# Substitutions in a minibinder against an OB-fold protein

The target was a bacterial OB-fold nucleic acid binding domain-containing protein.

Target sequence: MISFFKTTTLLLTFSLTSFTNNAFSHHAFAAEFDRDKPISFTGTVTEMKWANPHAWIYVDVENSNGEIINWALETRAANNLIRLGWRPGDLPVGTILQIQGWQARNNTPTASLSAATLPDGRPLFSNSPN

Starting binder sequence: PEFLKNMSPEEIIRPFRSLSHFLGRKFKEAMEEGKTIEEFFEQFSPEQLKQYLEVFERFLELERQQ

Predicted starting complex, target first:
């Protein structure tokens, strides 16, 4: 009996996690951002995609309802970041960022990144990582 | 100066919640892969672990001041 409930609970949790992981497609479509929809929050980095013409940072953020939402943040082109001295791995998964930007006009959890602050107080991508 | 140290106690709730969710997912993944607890923590740098502890300590201080 206990083993059955544990197995059922684990399968439901796994299914929900798998569905959540597959439900979001952060597509290549260029989002239009709205300067009348500023965002400011603290989040935890879950992924960075090094792409052109824009790199993307993905962060977990708590919304006003207490839900954790994964936000997609558009930033500078990967080639620009490389020229500044940034390399893949310089923004590790699990980094806490203070984030500012503008939300997409379609009200999805997508924003243009205007500024981000590293936990040591340095601005992200303003200078080389060192 | 570090922004975590300058946060008010009320401001720490949001990073605490997002961090806890992230760490919970990573822990679940590690257990499914058969990793030990030590292997789980090894994926994070000493600097990351220090920052995580600060967030948790600040949150616990907030709860004690209710």
């Amino acid at each position: 009996m206990i083993s059955f409930f544990k197995t059922t609970t684990l399968l439901l949790t796994f299914s929900l996690t798998s569905f959540t992981n597959n439900a979001f497609s952060h597509h290549a479509f260029a989002a239009e951002f709205d300067r009348d929809k500023p965002i400011s929050f603290t989040g935890t980095v879950t992924e960075m995609k090094w792409a052109n013409p824009h790199a993307w940072i993905y962060v977990d953020v708590e919304n006003s309802n207490g839900e954790i939402i994964n936000w997609a943040l558009e930033t500078r082109a990967a080639n620009n970041l490389i020229r500044l001295g940034w390399r893949p791995g310089d923004l590790p998964v699990g980094t806490i960022l203070q984030i500012q930007g503008w939300q997409a006009r379609n009200n999805t959890p997508t924003a243009s990144l205007s500024a981000a602050t590293l936990p040591d107080g340095r601005p992200l991508f303003s200078n080389s990582p060192n | 100066p570090e922004f975590l140290k300058n946060m008010s106690p009320e401001e720490i709730i949001r990073p605490f919640r997002s961090l806890s969710h992230f760490l919970g997912r990573k822990f679940k993944e590690a257990m499914e892969e058969g990793k030990t607890i030590e292997e789980f923590f090894e994926q994070f740098s000493p600097e990351q672990l220090k920052q995580y502890l600060e967030v948790f300590e600040r949150f616990l201080e907030l709860e004690r001041q209710q």

All structures and outcomes described here were predicted by computation, and none was measured in an assay.

## Trial 1

The p.Tyr52Arg variant was predicted to bind far worse than the starting design, which remained the running best. Tyr52, in binder helix 4, had packed against target Gly94 and Ile96 and hydrogen-bonded to the Gly94 backbone. With arginine, the binder could not be placed reliably, suggesting that a flexible, charged side chain suited this partly nonpolar surface poorly.

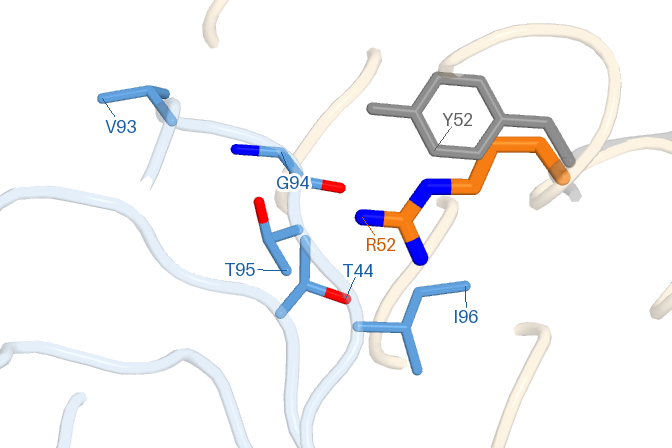
Close-up of p.Tyr52Arg, with the old side chain gray, the new one orange and target residues, including Gly94 and Ile96, blue. Only one of the repeated predictions is pictured each time, with dashes for its possible hydrogen bonds; the description keeps to bonds found in a majority of the models.

## Trial 2

The binder with p.Pro15Tyr + p.Tyr52Phe was predicted to underperform the running best by a wide margin. Pro15, in binder helix 2, had rested on target Thr42, and the variant had no dependable pose. Added bulk at position 15 or loss of the hydrogen-bonding hydroxyl at position 52 could have been responsible.

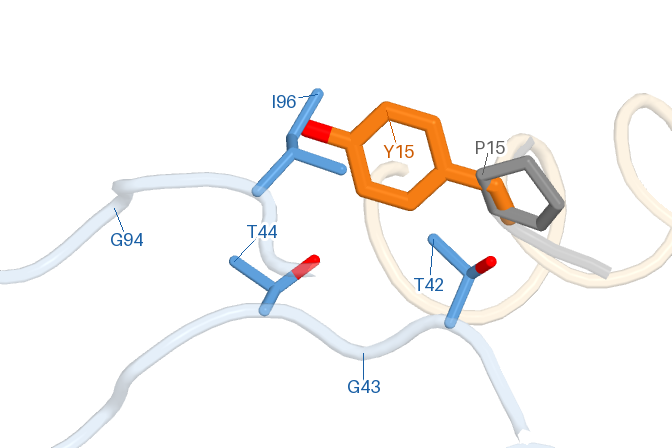
The p.Pro15Tyr substitution near target Thr42, Gly43 and Thr44.

## Trial 3

The binder with p.Glu2Thr was expected to bind about as avidly as the running best, and the substitution was not kept. In binder helix 1, Glu2 had touched target Pro119 and Asp120, whereas threonine reached only Pro119. Neither the negative charge nor the second contact appeared important.

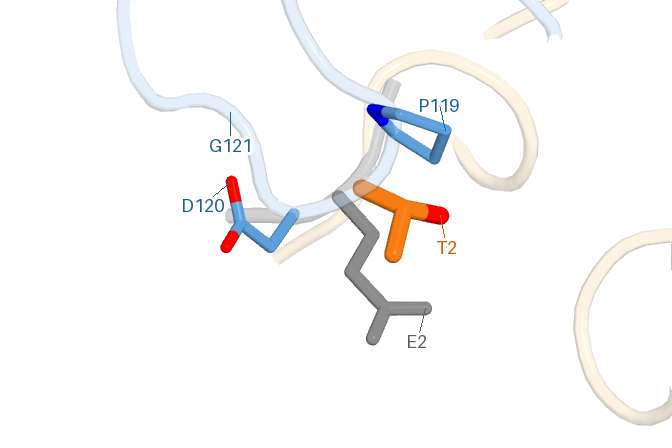
The p.Glu2Thr substitution beside target Pro119 and Asp120.

## Trial 4

The p.Phe22Lys + p.Arg25Tyr variant was modelled as binding much worse. In binder helix 2, Phe22 had covered target Thr44, Val93 and Gly94, while Arg25 had formed a salt bridge with target Asp60. The pair put a charge on an uncharged patch and removed a complementary one nearby, and either change might explain why no credible complex emerged.

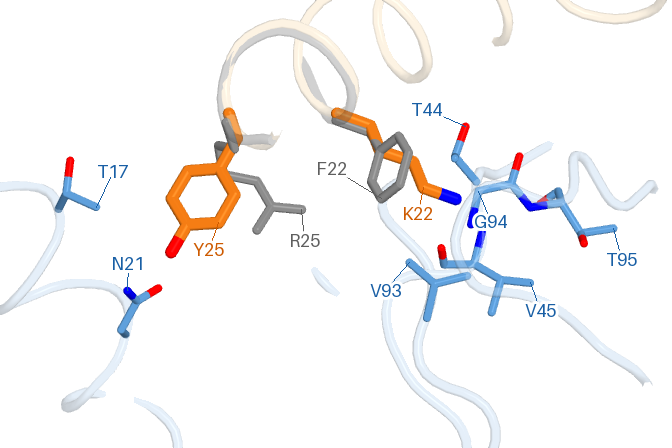
The p.Phe22Lys + p.Arg25Tyr substitutions with target Thr44, Val93 and Gly94.

## Trial 5

The binder with p.Met7His fell far short of the running best in predicted binding. Met7, in a binder loop, had lain against target Thr42, and histidine left the docking uncertain. A rigid, polar ring probably could not reproduce the fit of the pliable, nonpolar methionine.

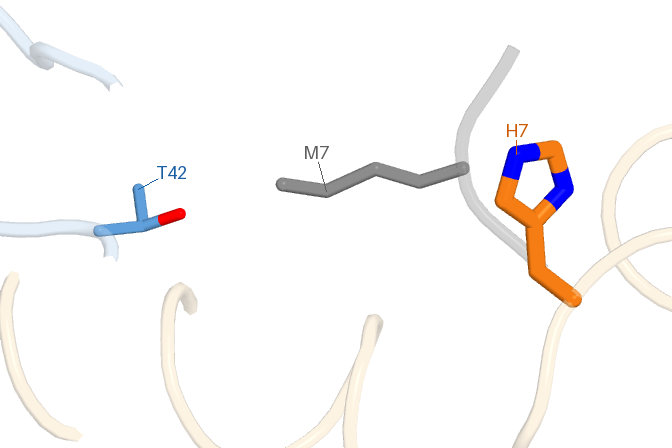
The p.Met7His substitution next to target Thr42.

## Trial 6

The binder with p.Phe22Ala was expected to bind far less avidly than the running best. Alanine removed the ring that had spanned target Thr44, Val93 and Gly94, and no trustworthy pose remained. Because no charge was introduced, the result pointed to a need for the ring's packing surface.

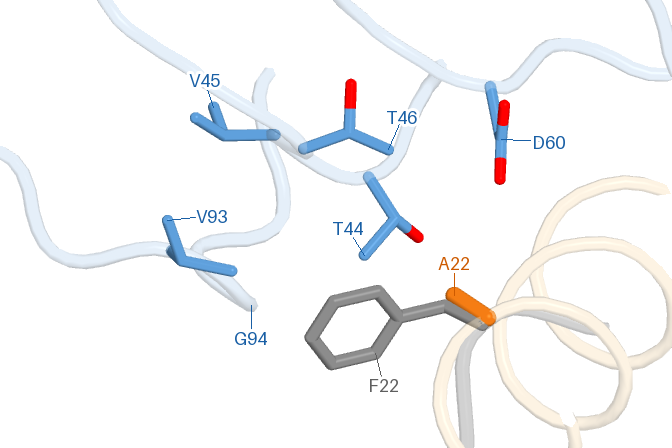
The p.Phe22Ala substitution facing target Thr44, Val93 and Gly94.

## Trial 7

The p.Phe22Met + p.Gln51Ile variant was predicted to bind far worse. Gln51, in binder helix 4, had contacted target Pro119, but the variant's contacts could not be assigned. Methionine may have been a poor replacement for the flat ring at position 22, although the branched isoleucine could equally have contributed.

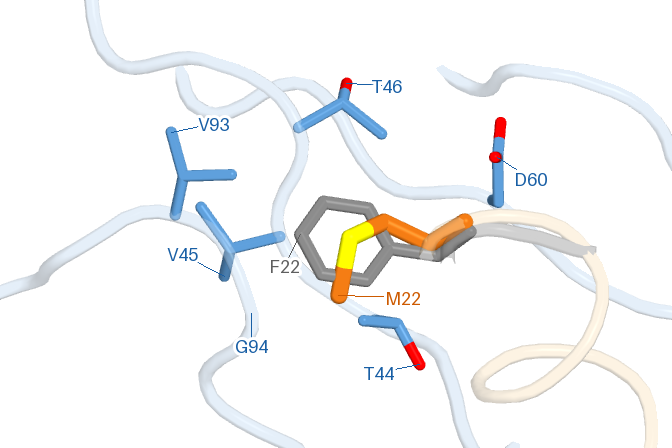
The p.Phe22Met substitution with target Thr44, Val93 and Gly94.

## Trial 8

The binder with p.Met7His + p.Arg14Met was computed to underperform the running best severely. Arg14, in binder helix 2, had donated a hydrogen bond to the backbone of target Glu62, which a methionine side chain cannot do. The pose was unresolved, but since p.Met7His alone had been very damaging, the cost at position 14 remained unknown.

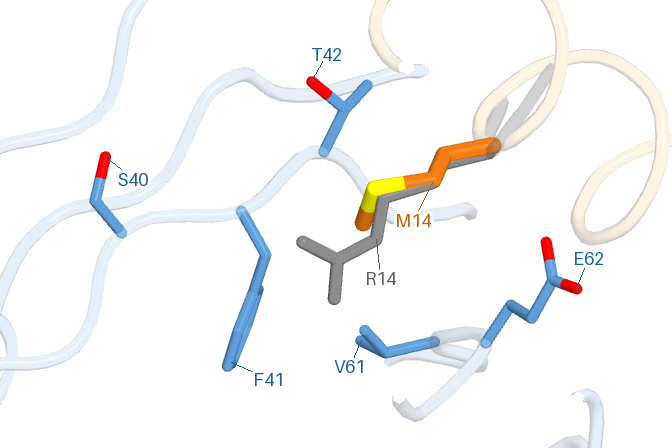
The p.Arg14Met substitution near target Val61 and Glu62.

## Trial 9

The binder with p.His21Lys was expected to bind less avidly than the running best. His21, in binder helix 2, had hydrogen-bonded to target Asp60 and leaned on target Ile68. Although lysine can pair with aspartate, the variant had no well-defined placement, so ring packing may have mattered more here than positive charge.

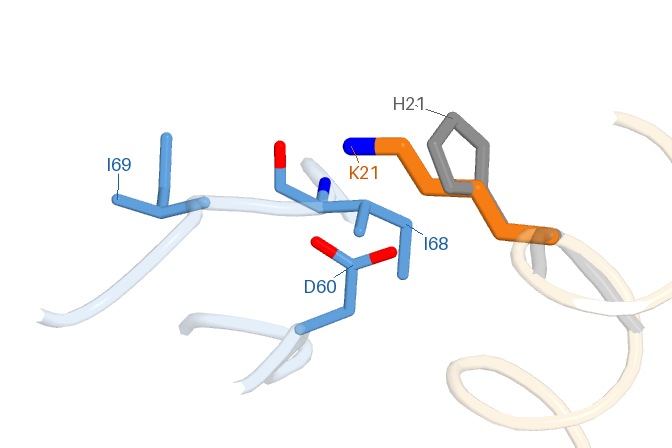
The p.His21Lys substitution beside target Asp60 and Ile68.

## Trial 10

The p.Met7His + p.Gln48Leu variant was modelled as binding far worse. Gln48, in binder helix 4, had hydrogen-bonded to the backbone of target Val93, and leucine had no polar group to take over. No reliable complex was obtained, though the histidine at binder position 7 could have accounted for that alone.

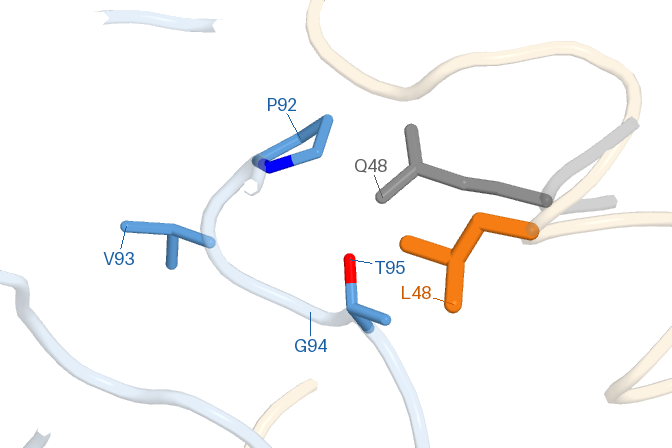
The p.Gln48Leu substitution near target Pro92 and Val93.

## Trial 11

The binder with p.Leu4Val + p.Phe22Arg trailed far behind the running best in predicted binding. Leu4, in binder helix 1, had made a nonpolar contact with target Ile96, and the variant's interface was indeterminate. Valine shortened one hydrophobic side chain and arginine replaced another with a charge, so both could have weakened the packing.

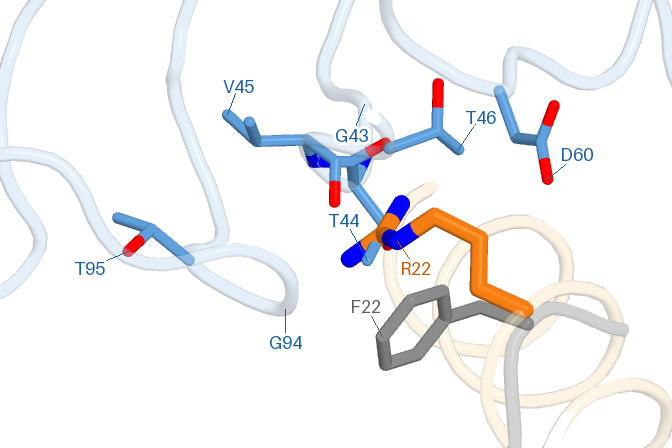
The p.Phe22Arg substitution with target Thr44, Asp60 and Gly94.

## Trial 12

The binder with p.His21Tyr was expected to bind roughly as avidly as the running best, and was not adopted. Tyrosine lost the hydrogen bond to target Asp60 but packed against target Asp60, Ile68, Thr20 and Asn21, and hydrogen-bonded to the Thr20 backbone. Set beside the lysine result, this suggested that position 21 favored a ring.

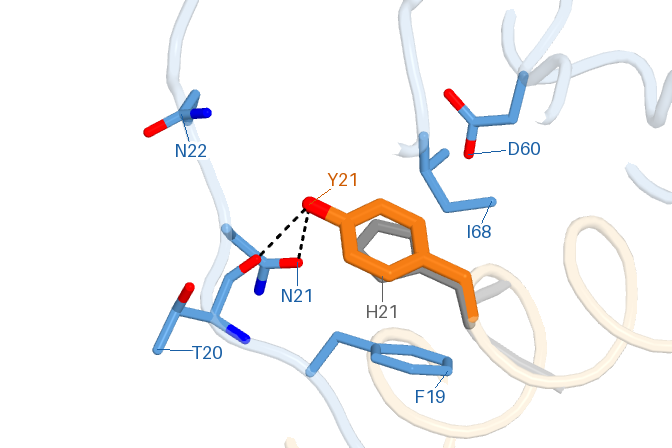
The p.His21Tyr substitution among target Thr20, Asn21, Asp60 and Ile68.

## Trial 13

The p.Met7Ser + p.Gln48Ser variant was predicted to bind much worse. Its position on the target was uncertain. Serine was plausibly too short to reach target Thr42 from position 7, or the target Val93 backbone from position 48, but the two effects could not be separated.

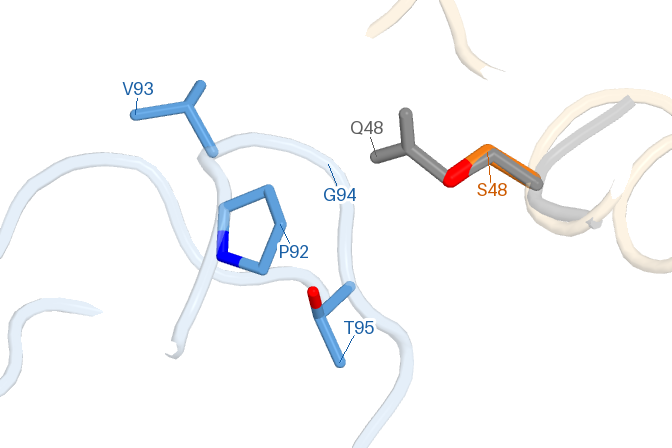
The p.Gln48Ser substitution beside target Val93 and Gly94.

## Trial 14

The binder with p.Gln48Phe was computed to underperform the running best greatly. The amide that had bonded to the backbone of target Val93 gave way to a bulky, nonpolar ring, and no convincing pose resulted. As leucine and serine had also appeared in poor variants, this position seemed to need both glutamine's reach and its polarity.

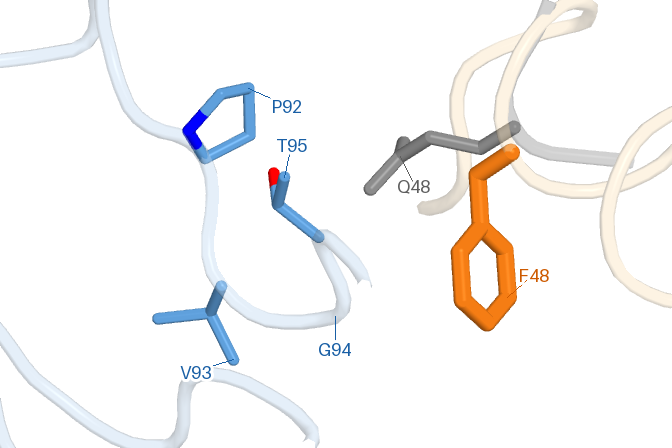
The p.Gln48Phe substitution alongside target Pro92 to Thr95.

## Trial 15

The binder with p.Leu4Arg + p.Leu19Ile was expected to bind less avidly than the running best. Binder Leu4 had rested on target Ile96, while Leu19, in binder helix 2, had only grazed target Thr44 and Ile96. The new contacts were unclear, but a charge beside Ile96 or a β-branched residue within the helix might have been unfavorable.

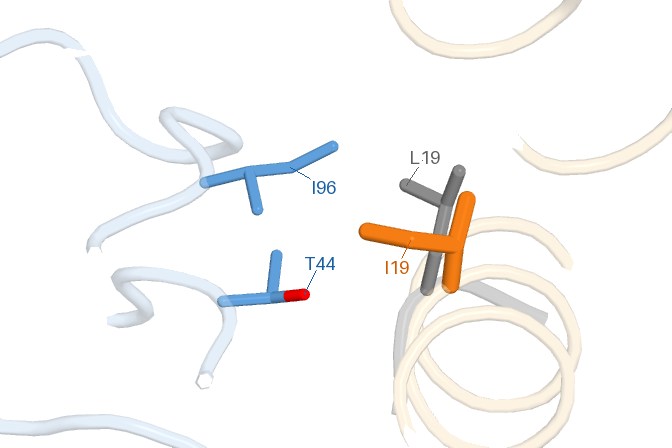
The p.Leu19Ile substitution near target Thr44 and Ile96.

## Trial 16

The p.Ser18Val + p.Lys26Gln variant was predicted to bind far better, and it became the running best. In binder helix 2, Ser18 had hydrogen-bonded to target Thr44 and touched Asp60. Valine gave up that bond and packed along target strand residues Asp60, Val61 and Glu62. Position 26, in the same helix, made no persistent target contact before or after. Broader nonpolar packing by valine was therefore the likelier cause, although neither substitution was tested alone.

The pose also shifted. Binder Arg14 exchanged its hydrogen bond to the target Glu62 backbone for packing against that residue, and binder His21 lost its hydrogen bond to target Asp60. Binder Phe27 and Phe41 gained contacts with target Phe14 and Leu10, respectively.

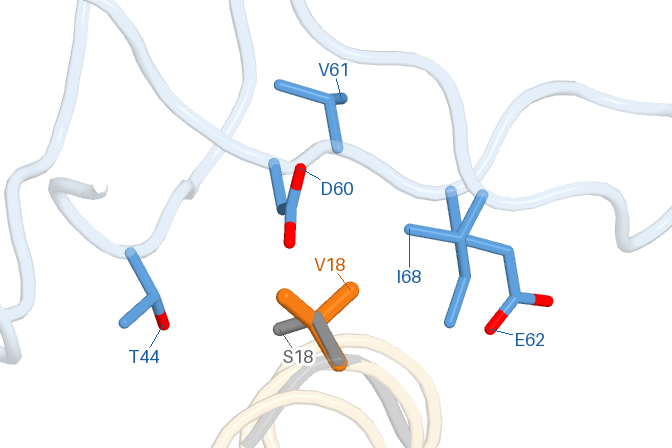
The p.Ser18Val substitution with target Thr44, Asp60, Val61 and Glu62.

## Trial 17

The binder with p.Tyr52Phe added was predicted to fall far below the new running best. Phenylalanine retained the ring that had lain on target Gly94 and Ile96, yet the binder could no longer be positioned with certainty. Only the hydroxyl had been removed, which implicated its hydrogen bond to the Gly94 backbone.

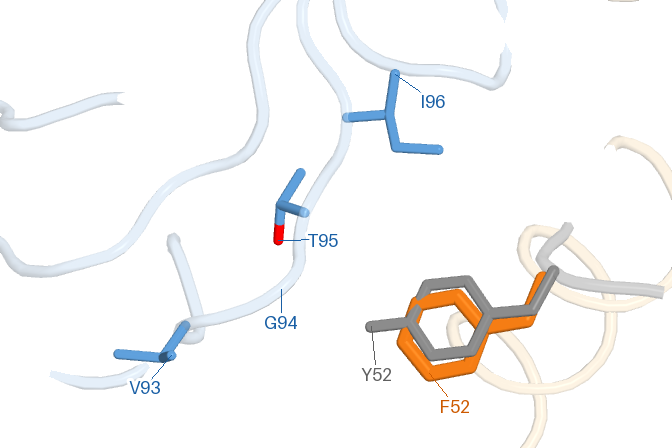
The p.Tyr52Phe substitution facing target Gly94 and Ile96.

## Trial 18

The binder with p.Glu54Leu was expected to bind more avidly than the running best, and replaced it. Neither side chain at this helix 4 position made lasting contact with the target. Elsewhere, binder Leu19 gained packing against target Ile96, while binder Leu53 lost contact with target Ile2 and binder Glu57 lost a salt bridge to target Lys6. These changes did not clearly explain the gain, which may have arisen indirectly through the binder's own helix packing.

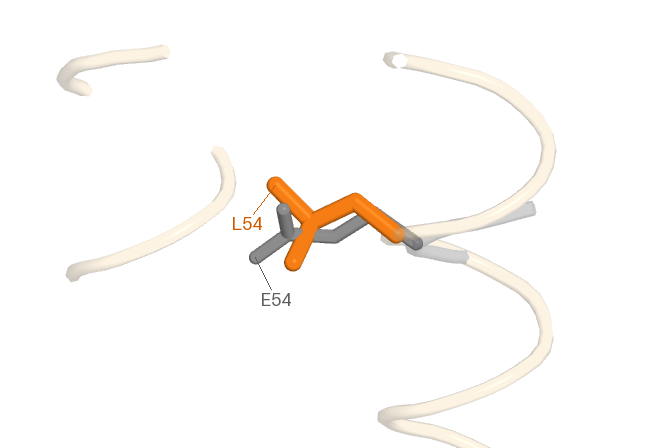
The p.Glu54Leu substitution, with no target residue near enough to draw.

## Trial 19

The p.Tyr52Phe variant, now built on the design carrying Leu54, was predicted to bind far worse than the running best. Phenylalanine still touched target Gly94 but lost both the hydrogen bond to its backbone and the packing against target Ile96. The hydroxyl thus appeared to provide a polar anchor that also held the ring in place.

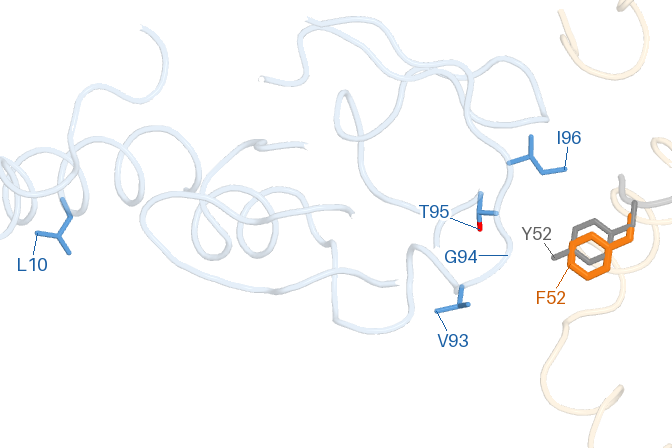
The p.Tyr52Phe substitution with target Leu10, Gly94 and Ile96.

## The final design and what the predictions favored

The best design carried p.Ser18Val + p.Lys26Gln + p.Glu54Leu. It was predicted to bind far better than the starting design, and its interface was modelled with confidence.

Final binder sequence: PEFLKNMSPEEIIRPFRVLSHFLGRQFKEAMEEGKTIEEFFEQFSPEQLKQYLLVFERFLELERQQ

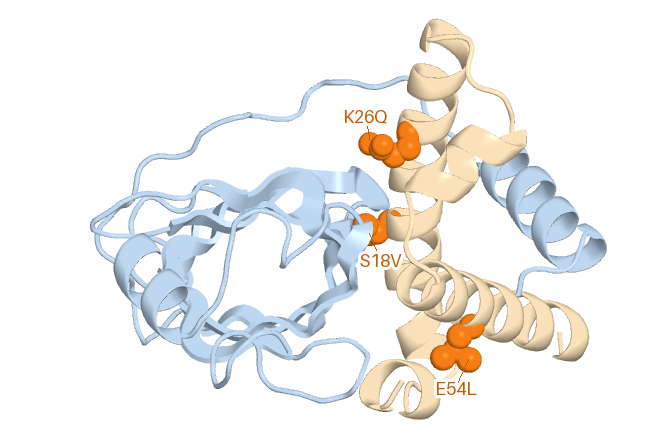
The whole final complex, with the target pale blue, the binder pale orange and side chains that differ from the start as orange spheres.

The predictions favored a binder that combined nonpolar packing with hydrogen bonds to the target backbone at Val93 and Gly94. Single substitutions gave the clearest support to four binder residues: Tyr52, with its hydroxyl on target Gly94; the long, polar Gln48 at target Val93; the aromatic Phe22 over target Thr44, Val93 and Gly94; and the flexible, nonpolar Met7 on target Thr42.

Along target Asp60 to Glu62 and Ile68, the preferred binder had a small hydrophobic valine at position 18, introduced together with Gln26, and a ring at position 21. Away from the interface, leucine was favored over glutamate at binder position 54. The final binder also kept Phe3 across target Ile96 to Gln98 and Thr117 to Pro119, Leu4 on target Ile96, and salt bridges from its Arg17 and Arg25 to target Glu62 and Asp60, although none of these was tested individually.

Binder position 2 tolerated threonine. The predictions disfavored removing the hydroxyl at position 52 or the ring at 22, and placing arginine at 52, histidine at 7, lysine at 21 or phenylalanine at 48.